Side-chain replacements in a nanobody against a cyclophilin-like domain

The surface this nanobody covers, on a bacterial cyclophilin TM1367-like domain-containing protein, combines aromatic and charged side chains on strands with a short helical stretch and neighbouring loops. All structures and effects on binding are a model's predictions, not measurements.

Target sequence: MSVREIQIKIKNIIVDAQLNETKTAEAIWQKLPIKSTVKTWGEEIYFSIPVKEELENPVEVVKLGDLGYWPPGEAFCIFFGKTPVSTNSEIKPASAVTIVGKIKGPLDLFKNIFDGEEIIIDKK

Starting nanobody: QVQLVESGGGSVQAGGSLRLSCVASGDTSRIYIAGWFRQAPGKEREGVAALNTRTGITYYADSVKGRFTVSLDNAKNTVYLQMNSLKPEDTALYYCAATLIYRDPDGDAVKELYWGQGTQVTVSA

The predicted pose of the binder on its target:
Amino acid sequence: MSVREIQIKIKNIIVDAQLNETKTAEAIWQKLPIKSTVKTWGEEIYFSIPVKEELENPVEVVKLGDLGYWPPGEAFCIFFGKTPVSTNSEIKPASAVTIVGKIKGPLDLFKNIFDGEEIIIDKK
Amino acid sequence: QVQLVESGGGSVQAGGSLRLSCVASGDTSRIYIAGWFRQAPGKEREGVAALNTRTGITYYADSVKGRFTVSLDNAKNTVYLQMNSLKPEDTALYYCAATLIYRDPDGDAVKELYWGQGTQVTVSA
């Protein structure tokens, strides 16, 4: 069985995550390592990546710790809490995303990350 | 920046219909998602309907599917919400919302959310 384990490095934080078996996640895997600059949108971190894919099994509601791909920004997304358009019960991206994986560690570590910080995603 | 102005709210009896309008001005070419949220007294704000301005794909809350229709008139920069078969539970302040995409100096997408002032819808039993 093949498991696509990655590490997400930002500031002094290193967090384990896992990519799923979507075509989009495969495209991301083939481009690792990826270095980018984060933006925040509520309790979502997003950053552009060198991957251009259309939506795959799109969702309008995500779960805590989901990793998404957001085509309008060609962006990798980390959902660690509520976005500005979320409800009490549902975490909602700005528009539909492809779910590409999940964080495998504590999410509270992302709460002190601000716009402009460098992020590195690489194979574990 | 955009400015969003809602209209079409009012009072109606259950089973009735209303059409809300939201006119956008300013950086309207950057609007990527336009839609409607509502907030009843003592409740959380909830998404009602939304439309992707690039694809035309629409999204609806389960509570309004089959009764509400969101649409766009690009020539007028206007998003509509047609509300049919209204119920007392639909009583709320309805907000137009738009998500804009800007490019920063590095060419990366930045998303920003803009709100209108709201228009009241009251549905009596």
């Amino acid at each position: 069985m093949s498991v696509r384990e990655i590490q997400i490095k930002i500031k002094n934080i290193i967090v384990d995550a896992q990519l799923n078996e979507t075509k989009t996640a495969e495209a991301i895997w083939q481009k690792l390592p990826i270095k980018s600059t984060v933006k925040t949108w509520g309790e979502e971190i997003y950053f552009s990546i060198p991957v251009k894919e259309e939506l795959e099994n799109p969702v309008e509601v995500v779960k805590l710790g989901d990793l998404g791909y957001w085509p309008p920004g060609e962006a990798f997304c980390i959902f660690f809490g509520k976005t500005p358009v979320s409800t009490n019960s549902e975490i909602k991206p700005a528009s539909a995303v492809t779910i590409v994986g999940k964080i495998k560690g504590p999410l509270d570590l992302f709460k002190n990350i601000f716009d402009g910080e460098e992020i590195i995603i690489d194979k574990k | 920046q955009v400015q969003l102005v809602e209209s079409g709210g009012g009072s109606v009896q259950a089973g009735g219909s209303l059409r809300l309008s939201c006119v956008a001005s300013g950086d309207t070419s950057r609007i990527y998602i336009a839609g409607w949220f509502r907030q009843a007294p003592g409740k959380e704000r909830e998404g009602v309907a939304a439309l992707n301005t690039r694809t035309g794909i629409t999204y609806y809350a389960d509570s309004v599917k089959g009764r509400f229709t969101v649409s766009l008139d690009n020539a007028k920069n206007t998003v509509y919400l047609q509300m049919n078969s209204l119920k007392p539970e639909d009583t709320a302040l309805y907000y137009c919302a738009a998500t804009l995409i800007y490019r920063d100096p590095d060419g990366d997408a930045v998303k920003e959310l803009y709100w209108g002032q709201g228009t009241q819808v009251t549905v009596s039993a």

Numbering is sequential along each chain. The target's strands present Lys39, Trp41, Glu44, Tyr46 and Trp70, the helical stretch Pro72 and Gly73, and the loops Glu60, Pro84, Val85 and Ala94. Each trial makes two replacements in the binder and is compared with the baseline, the best design so far.

Trial 1 makes Y32T in CDR1, where the tyrosine rests on target Pro72, and V110P in CDR3, where the valine lies against target Lys39. With these replacements, the binder is predicted to grip far worse, and no reliable pose emerges. Losing the ring or constraining the loop backbone could each be responsible.

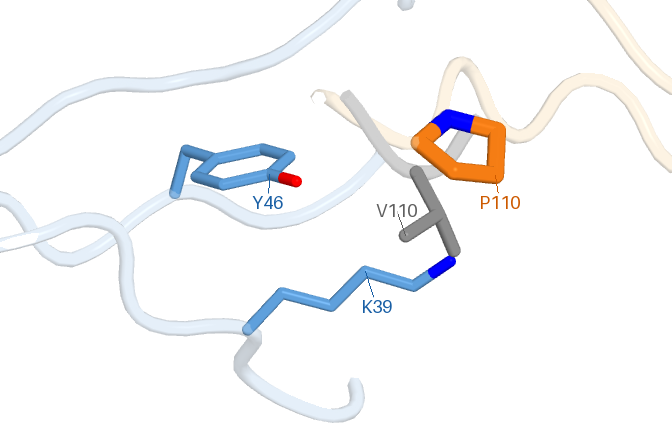
V110P near target Lys39 and Tyr46, with the old side chain gray, the new one orange and target residues blue. Throughout, dashed lines are the polar contacts of just the one model drawn; the text counts only contacts that most of the models share.

Trial 2 makes D104V and L113I in CDR3. The aspartate forms a salt bridge with target Lys39, and the leucine touches target Pro84. The variant is modelled as likely looser than the baseline. Ile113 keeps the Pro84 contact, while Val104 finds no steady partner, so the lost charge pair is the more plausible cause.

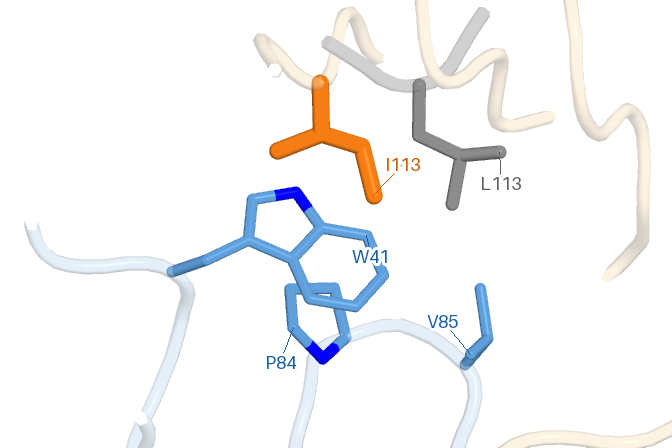
L113I with target Trp41, Pro84 and Val85.

Trial 3 makes T99M and A109L in CDR3. The threonine has no steady target contact, and the alanine sits on target Gly73. Against the target, this variant is predicted to perform better, and it becomes the baseline. Met99 reaches target Trp41 and Ala94, and Leu109 adds target Tyr46, so both probably bury more nonpolar surface. The pose also shifts: the binder's framework Glu44 meets target Thr87 and Asn88, binder Arg103 trades its hydrogen bond from the target's Pro72 backbone to Ser48, and binder Asp108 and Val110 lose contacts.

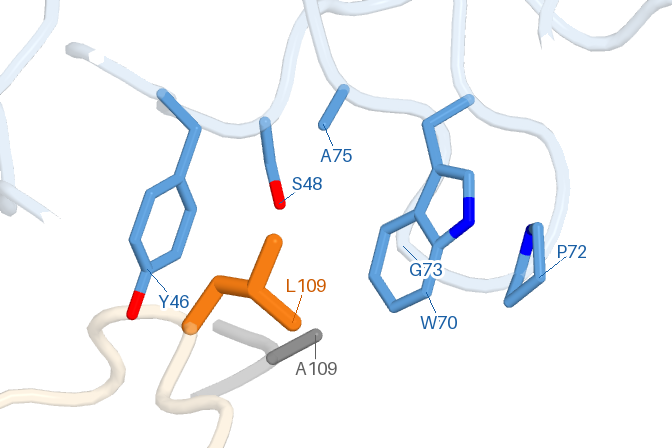
A109L with target Tyr46, Ser48, Trp70, Pro72 and Gly73.

Trial 4 makes Y32M and M99Y, changing the residues on target Pro72 and on target Trp41 and Ala94, respectively. Per the model, binding falls sharply, with no dependable pose. Methionine lacks a flat face to lay on proline, and a rigid tyrosine may not fit where a flexible methionine does.

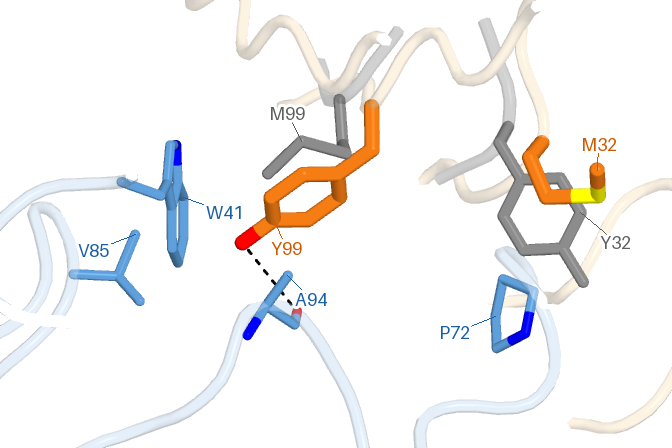
M99Y and Y32M with target Trp41, Pro72, Val85 and Ala94.

Trial 5 makes I101V and L109P in CDR3. The isoleucine touches target Trp70 and Pro72, and the leucine target Tyr46 and Gly73. The complex is expected to form more readily, and both replacements enter the baseline. Val101 keeps only Trp70, while Pro109 holds both earlier partners and adds Ser48. Binder Arg103 moves its hydrogen bond to the target's Gly73 backbone, and binder Val110 and Lys111 pick up target Lys39 and Ala94, respectively. Smaller side chains and a stiffer loop may let CDR3 settle more closely.

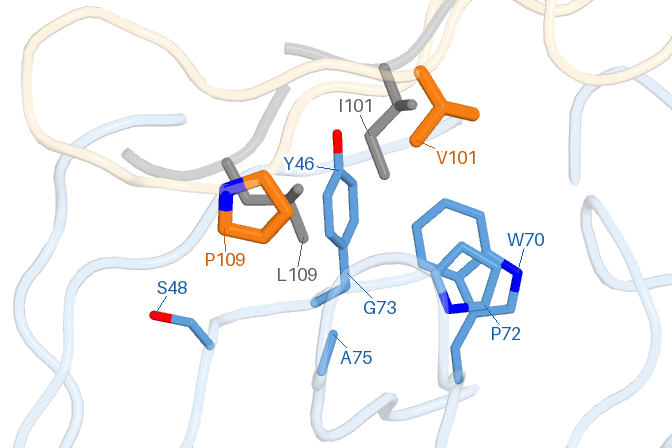
L109P and I101V with target Tyr46, Ser48, Trp70, Pro72 and Gly73.

Trial 6 makes Y32A and L113F. The tyrosine covers target Pro72, and the leucine now lies on target Trp41. The pair greatly weakens predicted binding, and the model cannot place the binder with confidence. Alanine would leave Pro72 exposed, and phenylalanine may crowd the space beside Trp41.

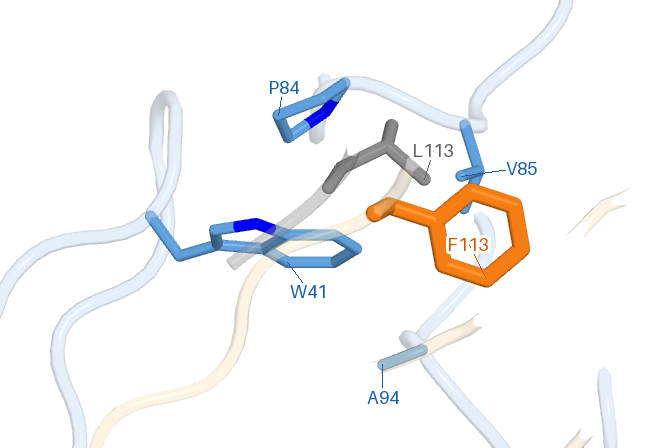
L113F with target Trp41, Pro84, Val85 and Ala94.

Trial 7 makes M99V and L113Q. Both old residues touch target Trp41, and the methionine also reaches Ala94. With this pair, the modelled grip is far worse. Val99 keeps Trp41 but loses Ala94, and Gln113 touches Pro84 instead of Trp41. The framework contacts with target Thr87 and Asn88 disappear, as does binder Lys111's contact with Ala94. This patch seems to favor reach and nonpolar character.

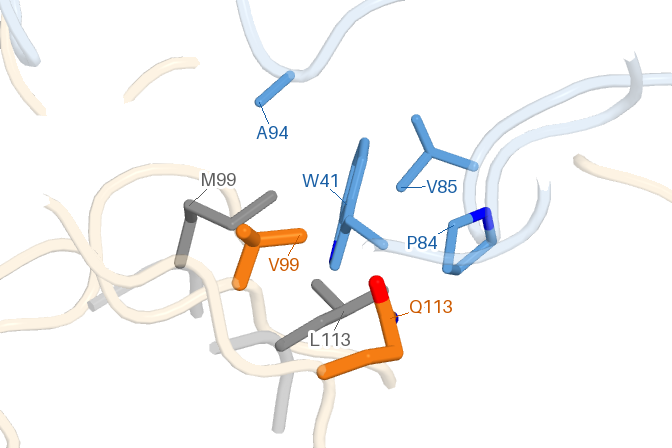
L113Q and M99V with target Trp41, Pro84, Val85 and Ala94.

Trial 8 makes R103F and D104E in CDR3. The arginine bonds to the target's Gly73 backbone and pairs with Glu74, while the aspartate pairs with target Lys39. The prediction is for looser binding than the baseline. Glu104 preserves the salt bridge, but Phe103 merely leans on Gly73, which points to the arginine's lost polar interactions as the likelier cost.

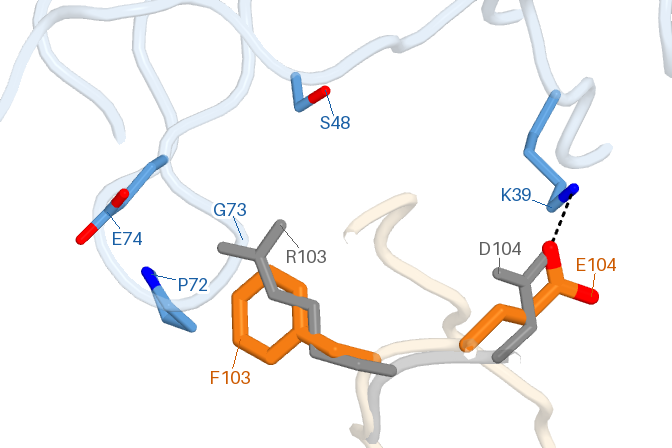
R103F and D104E with target Lys39, Ser48, Pro72, Gly73 and Glu74.

Trial 9 makes V101I and V110L, enlarging the valines on target Trp70 and Lys39, respectively. The variant performs far worse in the model. Both residues keep their partners, and binder Ile33 and Asp108 gain contacts with target Ser95 and Ser48. However, the binder's Met99 loses Trp41, its Arg103 loses the Gly73 bond, and its Glu44 loses Thr87. Added bulk may displace the loop, though the contacts do not fully explain so large a drop.

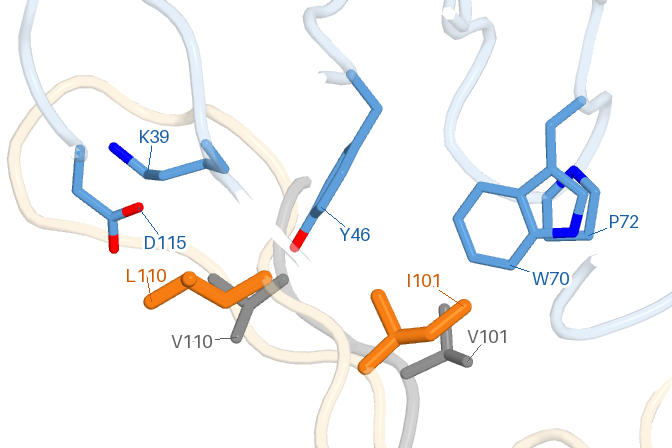
V110L and V101I with target Lys39, Tyr46, Trp70 and Pro72.

Trial 10 makes D108S and K111N in CDR3. The aspartate only grazes target Thr37, Lys39 and Ser48. The lysine lies against target Trp41, Tyr46, Trp70 and Ala94, pairs with target Glu44, and hydrogen-bonds to Tyr46 through its backbone. Computed binding moves steeply downward, leaving no trustworthy pose. The lysine is the likelier loss, since asparagine has neither its long hydrocarbon stem for the aromatic rings nor its charge.

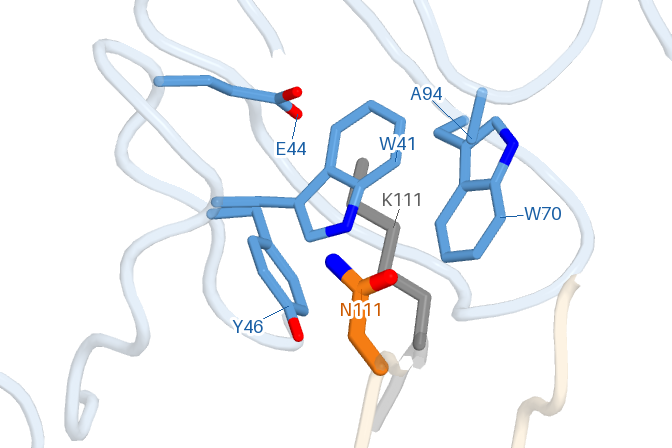
K111N, laid onto the baseline pose, with target Trp41, Glu44, Tyr46, Trp70 and Ala94.

Trial 11 makes R103K and K111Y. The arginine engages target Gly73 and Glu74, and the lysine sits among the target's aromatic rings beside its Glu44. The complex is predicted to form far less readily, and its arrangement is uncertain. Tyrosine is probably too broad for that site and cannot form the salt bridge, while lysine at 103 keeps the charge but offers less varied hydrogen-bond geometry.

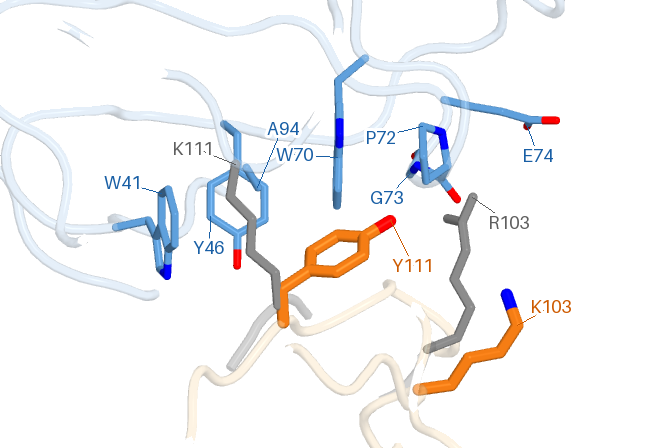
K111Y and R103K, laid onto the baseline pose, with target Trp41, Tyr46, Trp70, Gly73 and Glu74.

Trial 12 makes Y59Q in CDR2 and D108L in CDR3. The tyrosine, which initially bonded to target Glu60, now has no steady contact, and the aspartate just brushes target Thr37, Lys39 and Ser48. These replacements strengthen predicted binding, and both join the baseline. Gln59 hydrogen-bonds to Glu60, and Leu108 settles on Thr37 and Lys39, although binder Val110 loses Lys39. Leucine probably suits the lysine's hydrocarbon stem, but either new contact could account for the gain.

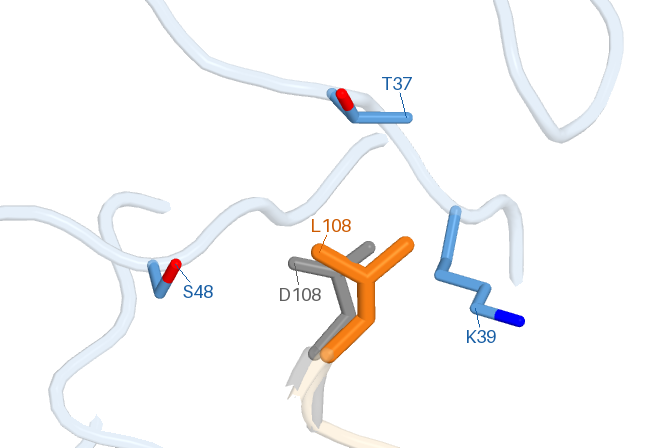
D108L with target Thr37, Lys39 and Ser48.

Trial 13 makes Y32F and L113Y. The tyrosine rests on target Pro72, and the leucine on target Trp41 and Pro84. With these, the binder is expected to hold on far worse. Phe32 still covers Pro72, and Tyr113 touches Trp41, Val85 and Ala94, bonding to the Ala94 backbone. New hydrogen bonds appear elsewhere too, but binder Met99 loses Trp41 and binder Pro109 loses Ser48. The larger ring at 113 may push Met99 aside, though the missing hydroxyl at 32 could also matter.

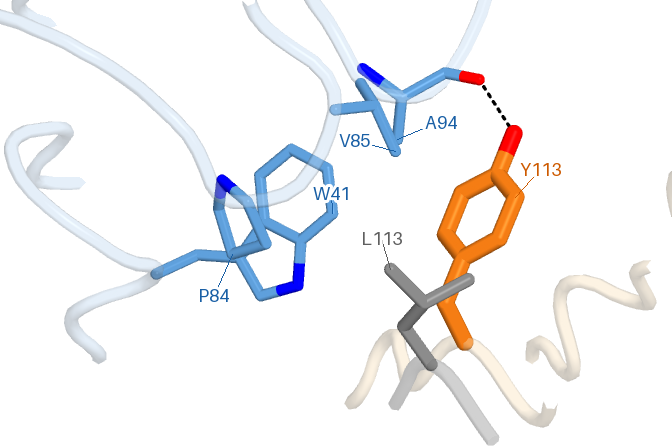
L113Y with target Trp41, Pro84, Val85 and Ala94.

Trial 14 makes M99Y and K111Q. Both old residues touch target Trp41 and Ala94, and the lysine also engages target Glu44, Tyr46 and Trp70. Modelled binding is much looser than the baseline, and no convincing pose is found. Glutamine keeps some length but no charge. M99Y also features in trial 4, so the drop cannot be assigned to the lysine alone.

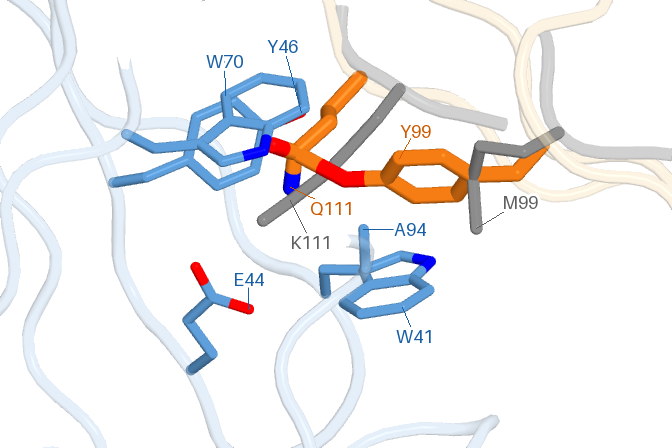
K111Q and M99Y with target Trp41, Glu44, Tyr46, Trp70 and Ala94.

Trial 15 makes L108D and P109V. The leucine lies on target Thr37 and Lys39, and the proline on target Tyr46, Ser48 and Gly73. Against the target, the variant is predicted to perform worse. Asp108 forms a salt bridge with Lys39, and Val109 keeps the proline's partners. Binder Arg103 gains a bond to target Ser48, while binder Lys111 loses Ala94. The new charge pair apparently does not repay the loss of leucine's packing, proline's rigidity, or both.

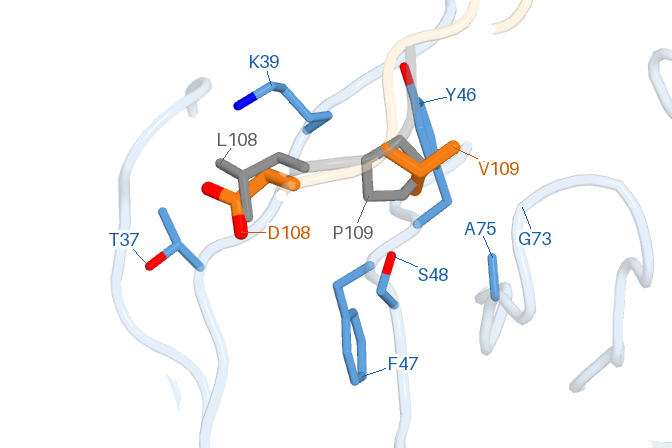
P109V and L108D with target Thr37, Lys39, Tyr46, Ser48 and Gly73.

The best design is the one from trial 12, carrying Y59Q, T99M, I101V, D108L and A109P. It is predicted to bind far better than the start, with a confidently modelled interface.

Final nanobody: QVQLVESGGGSVQAGGSLRLSCVASGDTSRIYIAGWFRQAPGKEREGVAALNTRTGITQYADSVKGRFTVSLDNAKNTVYLQMNSLKPEDTALYYCAAMLVYRDPDGLPVKELYWGQGTQVTVSA

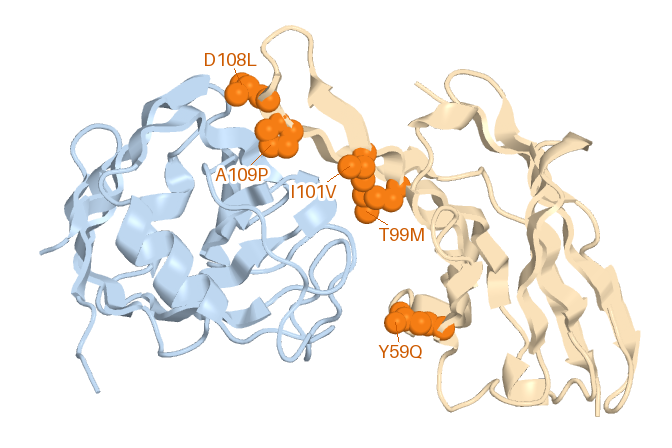
The whole final complex, with the target pale blue, the binder pale orange and the side chains that differ from the start as orange spheres.

Because replacements come in pairs, preferences at single positions remain inferences. The predictions favor a CDR3 built around binder Lys111, whose stem lies among target Trp41, Tyr46 and Trp70 and whose charge meets target Glu44. Around it, they favor fitted nonpolar side chains on the binder: a long, flexible Met99 on Trp41 and Ala94, Leu113 on Trp41 and Pro84, Leu108 on Thr37 and Lys39, a compact Pro109 on Tyr46 and Gly73, and small valines at 101 and 110. Binder Tyr32 is best kept over target Pro72, since every variant that changes it fares far worse.

The favored polar contacts join binder Asp104 to target Lys39, binder Arg103 to the target's Gly73 backbone, and binder Gln59 to target Glu60. In the binder's framework, Phe37 on target Val85 and Glu44 on target Thr87 and Asn88 complete the interface, though neither is varied. The predictions argue against aromatic rings at 99, 103, 111 or 113, against removing the charge at 103, 104 or 111, and against added bulk that wins new contacts while unseating established ones.